Mutating a minibinder against the hydroxylase Rmet_3078

The target is the Fe2OG dioxygenase domain of the PKHD-type hydroxylase Rmet_3078 from Cupriavidus metallidurans.

Target sequence: IVYPPMFNRYSEGMTFGLHVDGGVRLHPHNGRKLRTDVSATLFLSDPASYDGGELQIEDTYGVHSVKLAAGDMVVYPSTSLHQVKPITRGVRVGCFFWIQS

Starting binder sequence: GEWEPEGPAKETQRVDYPDGTIELDFEQNVYDPETGERLLVKLRASFKIDPKSPIQIVKMEQLNSPDDPEEYAKIKALMFAPVVEVILDVLEKS

A model of the two together, with the target as the first chain:
């Protein structure tokens, strides 16, 4: 199950602080864990058109900084801490969606 | 417009490269009920399995384009959910 995509627009000075997304849910009939821990970010702005705005994702081995070409996406665990670094020039347009597998 | 998917997305090709890169082609019929326009969207998704990382970078390319870039972005957003579901299936089977 995929939640409807959420478009966002970050302009100069805007950010989204460290957070985690969804959680683990139990299947009502068999008690198995449902995969509700996958998030995806689609980048819609040319990375040369803005400064800042990296999606930073933490895992057990460190911090990954992600800033992709327009039209590309990154898929990562919803339980990972992540943030959008402040925009210092230009506009970052993206689309976020959460996947429950 | 307000594009809607018409039927399921279809995986039409998969290429597995020795370096772990997987390239998937998809087709999705879409329909705009306000204009009556129909379009077959062809999309290529490429990603590389990294067993050391839970983070997957997916490169996306539409193989055929509508004339209007704004409509193109809306259509790509409709396609991304089906693409991610296939990618997750591949990762679970790997």
């Amino acid at each position: 199950i995929v939640y409807p995509p959420m478009f966002n627009r970050y302009s100069e000075g805007m950010t989204f602080g460290l957070h985690v997304d969804g959680g683990v849910r139990l299947h009502p009939h068999n008690g198995r864990k449902l995969r509700t821990d996958v998030s995806a970010t689609l980048f819609l702005s040319d990375p040369a058109s803005y400064d800042g705005g990296e999606l930073q994702i933490e895992d057990t081995y460190g911090v990954h900084s992600v800033k992709l070409a327009a039209g590309d996406m990154v898929v990562y665990p919803s339980t990972s801490l992540h943030q959008v670094k402040p925009i210092t020039r230009g506009v970052r347009v993206g689309c976020f969606f959460w996947i429950q597998s | 417009g307000e594009w809607e998917p018409e039927g399921p997305a279809k995986e039409t090709q998969r290429v597995d490269y020795p370096d772990g890169t997987i390239e998937l082609d998809f087709e999705q019929n879409v329909y705009d009920p306000e204009t009556g326009e129909r379009l077959l969207v062809k999309l290529r998704a490429s990603f590389k399995i990294d067993p050391k990382s839970p983070i997957q970078i997916v490169k996306m390319e539409q193989l055929n384009s509508p004339d209007d870039p704004e409509e193109y972005a809306k259509i790509k957003a409709l396609m991304f959910a089906p693409v991610v579901e296939v990618i997750l299936d591949v990762l679970e089977k790997s």

Every structure and binding effect described here is computed rather than measured.

1. The binder's I57, on strand 4, rests against target L68 and V74, while its helix residue K76 meets target G71. Would I57K with K76A be predicted to help or hurt the interaction? Result: Help, and this variant becomes the running best. K57 only grazes target V66, L68, M73 and V74, A76 has no lasting partner, and binder A73 gains contact with target L44. A shorter side chain at 76 may let the helix settle closer, but neither mutation can be credited alone.

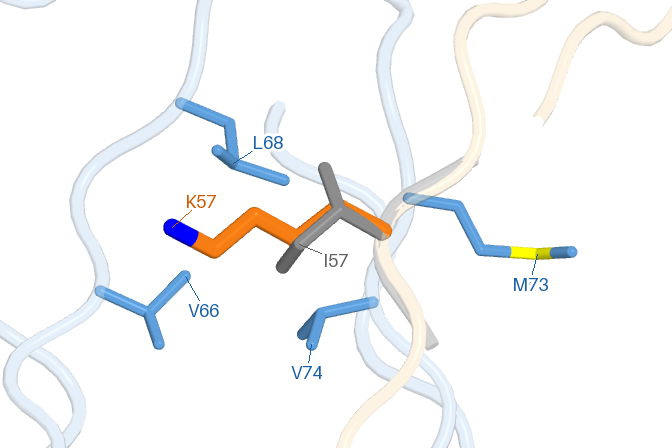
I57K beside target V66, L68, M73 and V74, with the old side chain gray, the new one orange and target residues blue. These views use one predicted model apiece and draw its polar contacts as dashes; some don't hold up in repeat predictions, and the text doesn't count them.

2. On the binder's helix, V84 touches target I99. What is the expected affinity change for V84A? Result: A decrease, so valine stays. The variant cannot be placed reliably on the target. Alanine may be too short to reach the hydrophobic surface from where this helix sits.

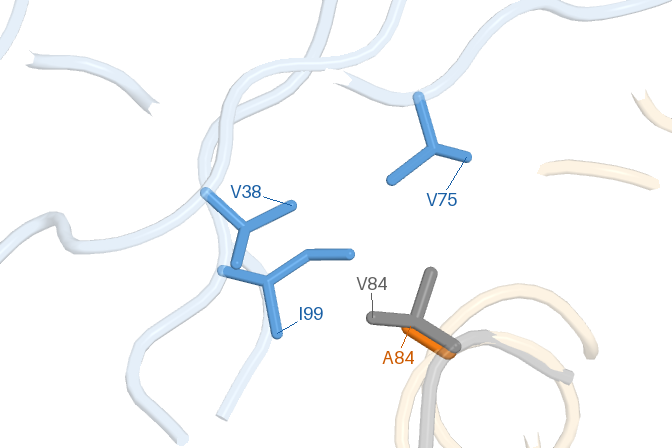
V84A with target V38, V75 and I99.

3. The binder's helix residue A73 lies against target F7 and L44. Suppose we need a binder at least as good as the running best: is A73R predicted to clear that bar? Result: No, it falls short. No dependable bound arrangement emerges, perhaps because a long, charged side chain lacks room with the helix in this position.

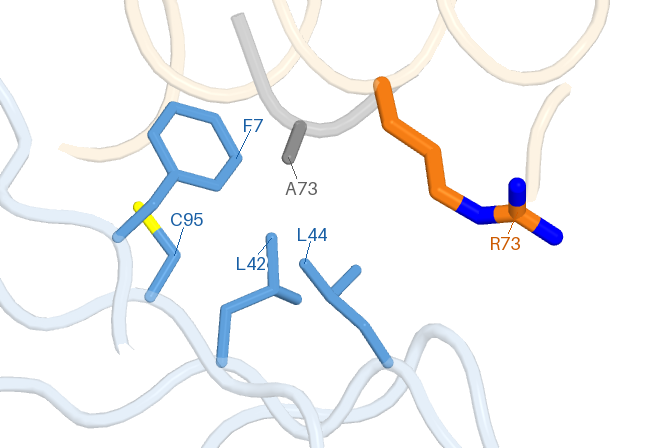
A73R laid onto the earlier design's pose, with target F7, L42, L44 and C95.

4. Binder A73 contacts target F7 and L44, whereas E85, farther along the helix, has no regular partner. Does A73K with E85D leave predicted binding intact? Result: No, it impairs binding. The binder's placement is again uncertain. Lysine could pose the same difficulty as arginine, though aspartate, a poorer helix former than glutamate, may contribute.

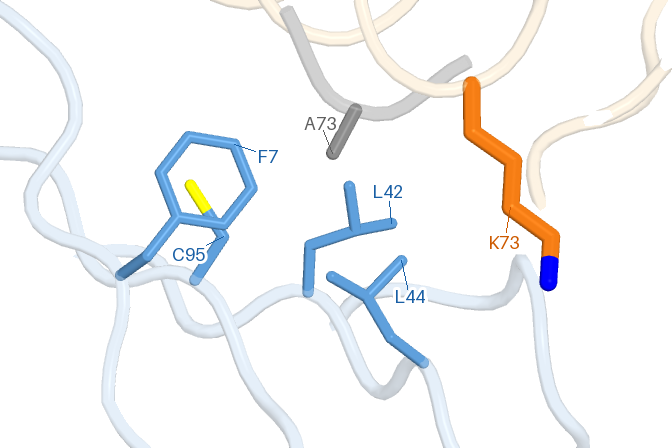
A73K laid onto the earlier design's pose, with target F7, L42, L44 and C95.

5. The binder's loop residue P54 touches target D59 and P77, and its helix residue L91 makes no lasting contact. What would you expect from P54I with L91W? Result: Expect roughly unchanged binding, and the running best stands. I54 keeps proline's partners and W91 finds none. Binder I55 adds target V74, and binder M60 adds side-by-side contact with target G71 and D72, but these bring no evident benefit.

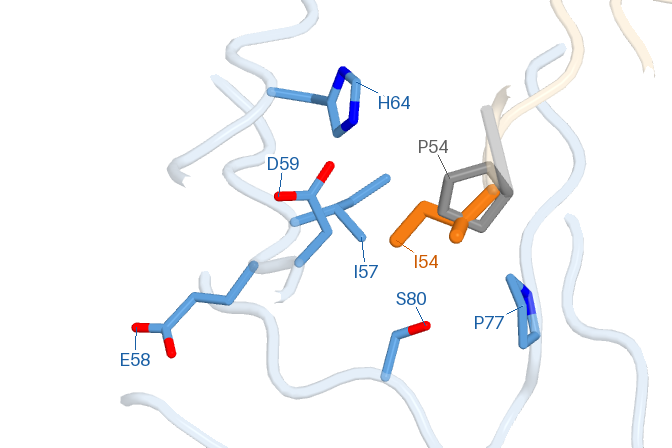
P54I with target I57, D59, H64 and P77.

6. The binder's helix sets F80 against target L42, M73 and F97. Is the F80A variant predicted to be a poorer binder than the running best? Result: No, it is a better one, and F80A is carried forward. A80 retains only target F97. Although phenylalanine suits a hydrophobic patch chemically, its bulk may have been propping the helix away from the target.

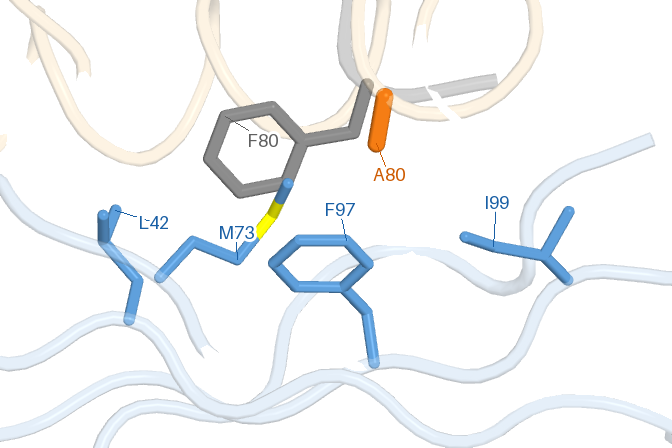
F80A with target L42, M73, F97 and I99.

7. Binder L88, late in the helix, just brushes target S101. Would L88V help or hurt the modelled interaction? Result: Neither, really, and leucine stays. V88 has no stable partner, while binder A80 gains target I99 and binder V84 gains target V38. So marginal a contact probably costs little to lose.

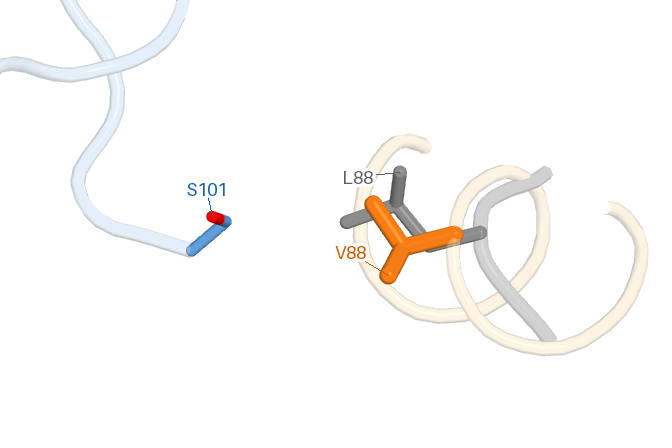
L88V with target S101.

8. In the running best, the binder's helix residue V84 now leans on target V75. What is the expected affinity change for V84A here? Result: A large increase, making this the running best. The binder shifts, and A84 meets target M73 and F97. Binder A76 and A80 gain target L42, and A77 takes over target F7 from A73. Binder Y72 gives up target L42 and a hydrogen bond to the target's G71 backbone. Only F80A separates this variant from variant 2, so the benefit depends on it. Together, the alanines probably let the helix lie closer.

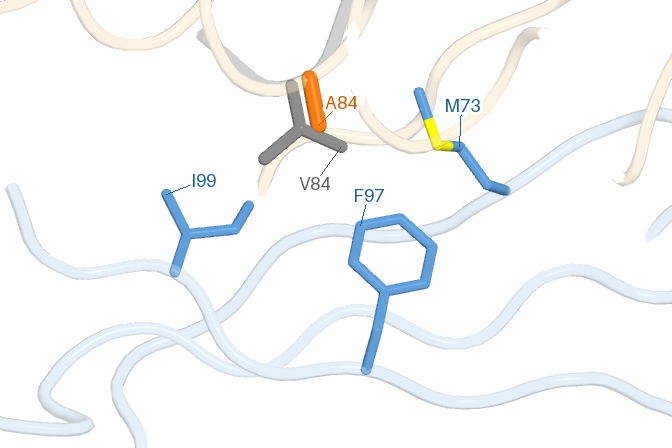
V84A with target M73, F97 and I99, the old binder laid onto the new pose.

9. On the shifted helix, binder A73 only skims target L44. Is A73R predicted to be at least as good as the running best? Result: Yes, it matches it, but is not adopted. R73 lies against target L44 and hydrogen-bonds to its backbone, while binder A76 trades target L42 for G71. The shift seems to have opened room that arginine lacked in variant 3.

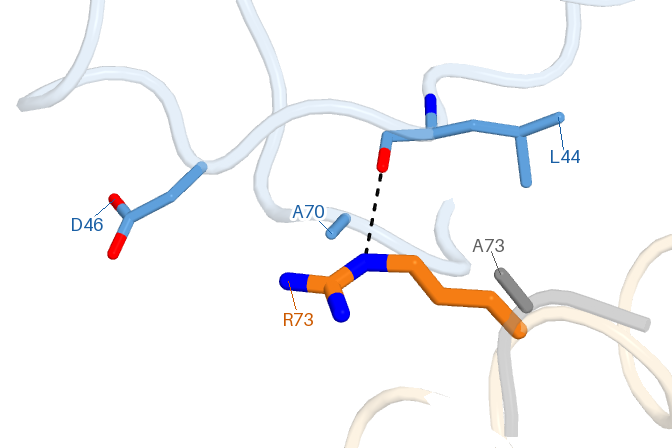
A73R with target L44, D46 and A70.

10. P8 sits in a binder loop with no persistent target contact. Does P8E leave predicted binding intact? Result: Yes, essentially untouched, and proline stays. E8 finds no partner either, so its charge is probably too distant to matter.

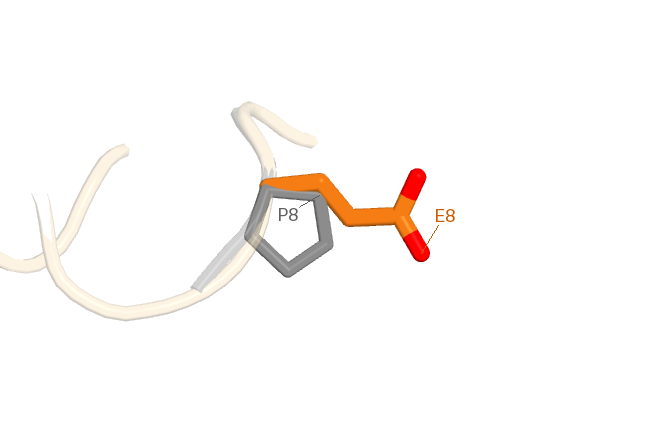
P8E, with no target residue near enough to draw.

11. Binder I55, on strand 4, nestles against the target's I57 and H64. What would you expect from I55Y? Result: Expect weaker binding. Y55 keeps both partners, adds target V74 and Y76, and hydrogen-bonds to target H64. Binder K57 gains target L68, but binder P54 loses target P77. The larger ring may displace the adjoining loop at a cost the added contacts do not repay.

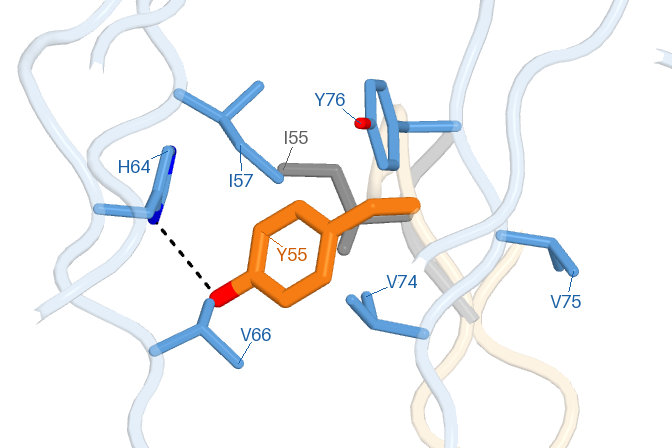
I55Y with target I57, H64, V74 and Y76.

12. The binder's helix residue A81 touches target V2 and F97. Is A81P predicted to make a poorer binder than the running best? Result: No, an equivalent one, and alanine stays. P81 keeps both partners, perhaps because it too is compact and nonpolar. Proline usually strains a helix, and the contacts do not explain why no penalty appears.

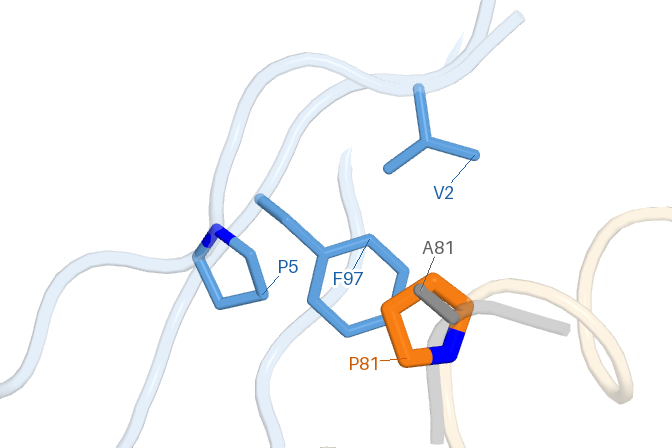
A81P with target V2, P5 and F97.

13. On the binder's helix, A73 grazes target L44, while E85 touches target V2 and hydrogen-bonds to the target's I1 backbone. Would A73R with E85A help or hurt predicted binding? Result: Neither, really, so the running best stands. R73 hydrogen-bonds to the target's L44 backbone and contacts target L44 and A70. A85 loses glutamate's partners and merely brushes target I99, and binder A76 moves from target L42 to G71. Since A73R alone is neutral, the E85 contacts seem dispensable.

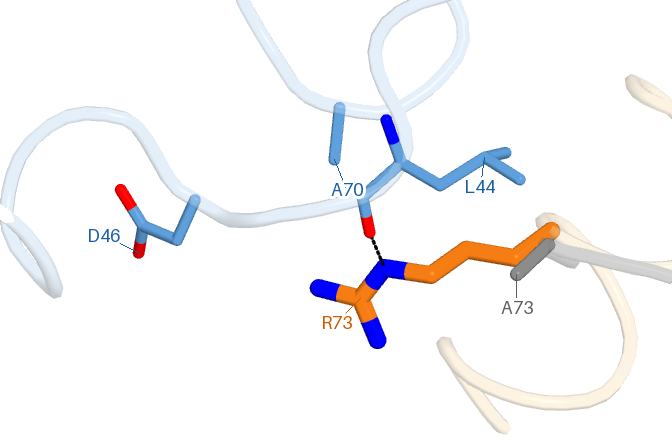
A73R beside target L44, D46 and A70.

14. Binder M60, on strand 4, fits against target G71 and M73, and its backbone hydrogen-bonds to target D72. What is the expected affinity change for M60F? Result: A large decrease. F60 keeps only target M73. Binder Y72, A76 and A77 lose target G71, L42 and F7 respectively, although binder A73 gains target F7 and L44 and binder K57 gains target L68. A rigid ring probably fits poorly where flexible methionine sat, unsettling the helix too.

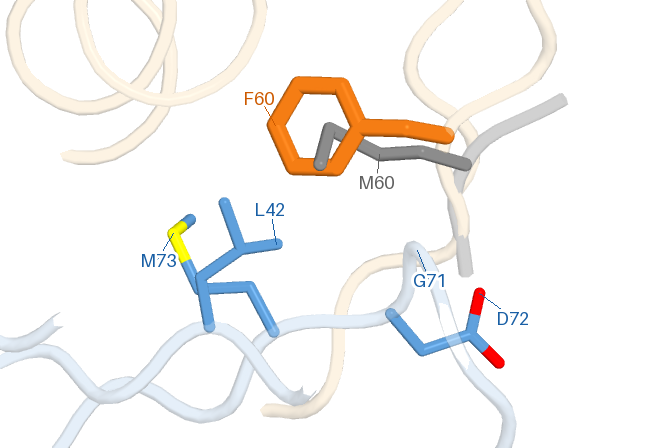
M60F with target L42, G71, D72 and M73.

15. The binder's helix residue A80 rests on target L42 and F97. Is A80M predicted to clear the bar set by the running best? Result: No, it falls far short. M80 keeps those partners and adds target A40, T41, M73 and C95, and binder K57 gains target L68. However, binder A84 loses target M73 and F97, and binder E85 loses target V2. As with phenylalanine, bulk at 80 seems to hold the rest of the helix away.

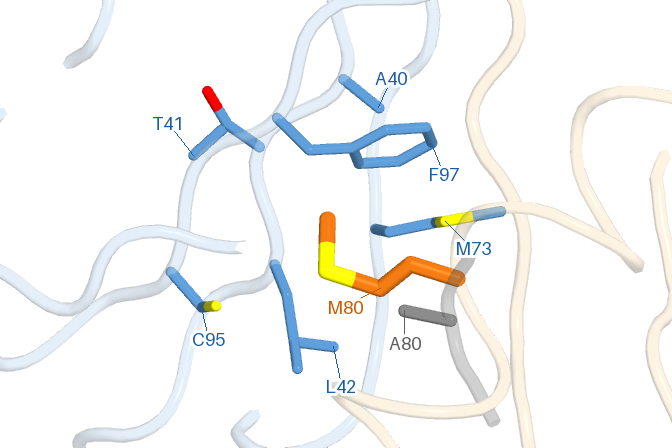
A80M with target A40, T41, L42, M73, C95 and F97.

16. Y72, early in the binder's helix, touches target G71. Does Y72N leave modelled binding intact? Result: Yes, essentially untouched, and tyrosine stays. N72 makes no lasting contact, suggesting that the ring contributes little in this arrangement.

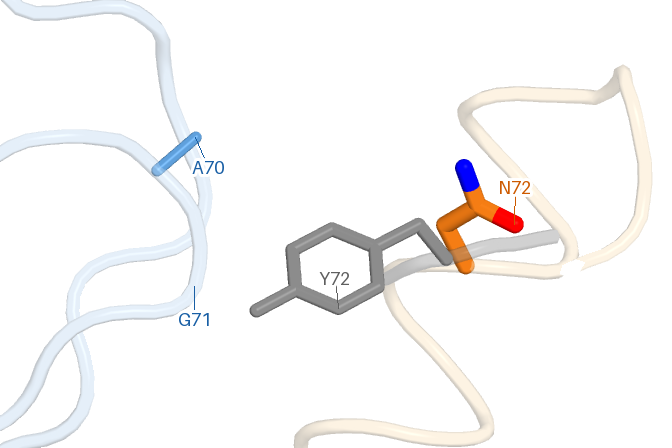
Y72N with target A70 and G71.

17. Binder E92, near the helix's end, has no regular partner in the running best. What would you expect from the charge reversal E92R? Result: Expect roughly unchanged binding, and glutamate stays. R92 is also unpartnered. The starting design's salt bridge from E92 to target R35 is already gone, which probably explains the indifference to charge.

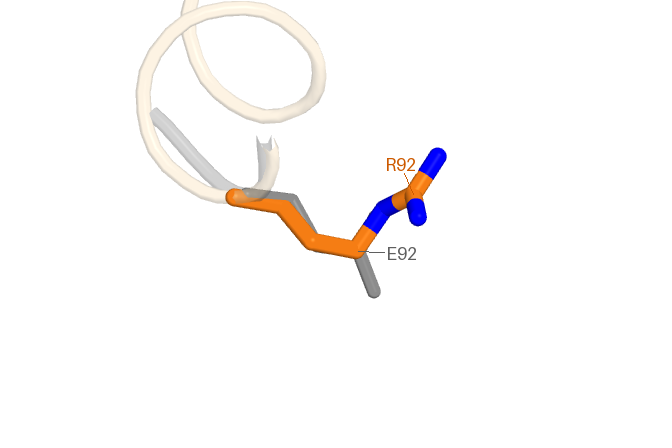
E92R, with no target residue near enough to draw.

18. On the binder's strand 4, K57 touches target V66, while M60 meets target G71 and M73 and makes a backbone hydrogen bond to target D72. Is K57Y with M60H predicted to bind more poorly than the running best? Result: Yes, far more poorly. Y57 reaches target V66, L68 and V74, and H60 keeps methionine's contacts while adding a hydrogen bond to the target's G71 backbone. Binder A76 loses target L42, and binder A84 trades target M73 for I99. A ring at 60 may again disturb the helix, but the mutations' effects cannot be separated.

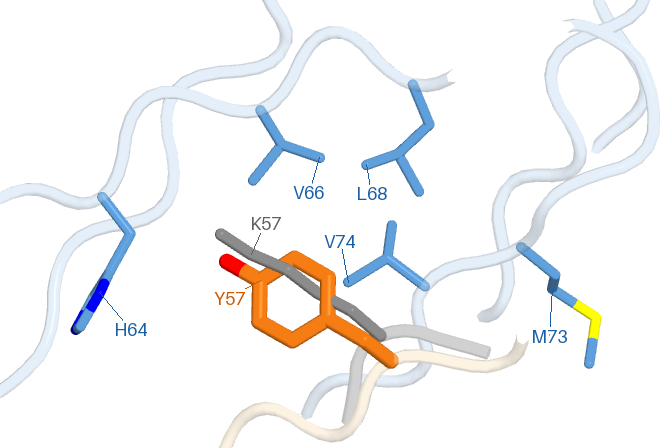
K57Y with target H64, V66, L68, M73 and V74.

The best design overall is variant 8, which carries I57K, K76A, F80A and V84A. Its interface is modelled with confidence, and it is predicted to bind far better than the start.

Final binder sequence: GEWEPEGPAKETQRVDYPDGTIELDFEQNVYDPETGERLLVKLRASFKIDPKSPIQKVKMEQLNSPDDPEEYAKIAALMAAPVAEVILDVLEKS

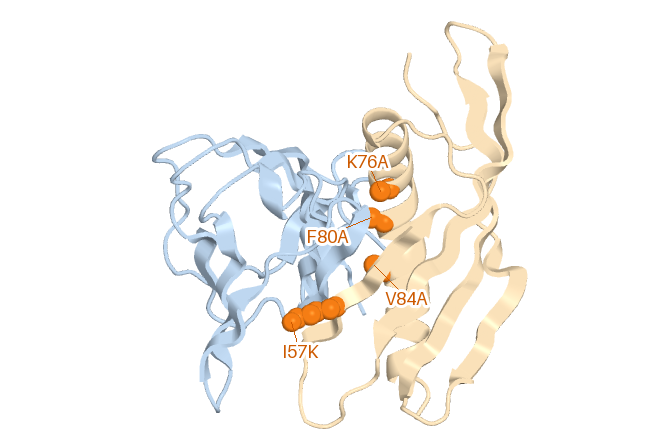
The whole final complex, with the target pale blue, the binder pale orange and side chains that differ from the start as orange spheres.

What, then, does this target want? The predictions favor a strand paired with the target's own, with a closely seated helix alongside. Binder Q56 and V58 hydrogen-bond backbone to backbone with target V75 and M73, and the backbone of binder M60 bonds to target D72. Along this strand, isoleucine is favored over tyrosine at 55, and flexible methionine over phenylalanine at 60. Lysine at 57 is accommodated, though its separate contribution is unknown.

On the helix, the predictions favor small nonpolar side chains. Alanines at binder positions 76, 77, 80, 81 and 84 cover the target's hydrophobic V2, F7, L42, M73 and F97, flanked by binder V83 against target M73 and binder L88 against target V38 and I99. Alanine at 84 pays off only once 80 is also small. With the helix seated this way, binder positions 72, 73, 85 and 92 tolerate the substitutions tried. The things to avoid are bulk at 80, aromatic rings at 55 and 60, and judging a side chain by its own contacts without asking what its neighbors lose.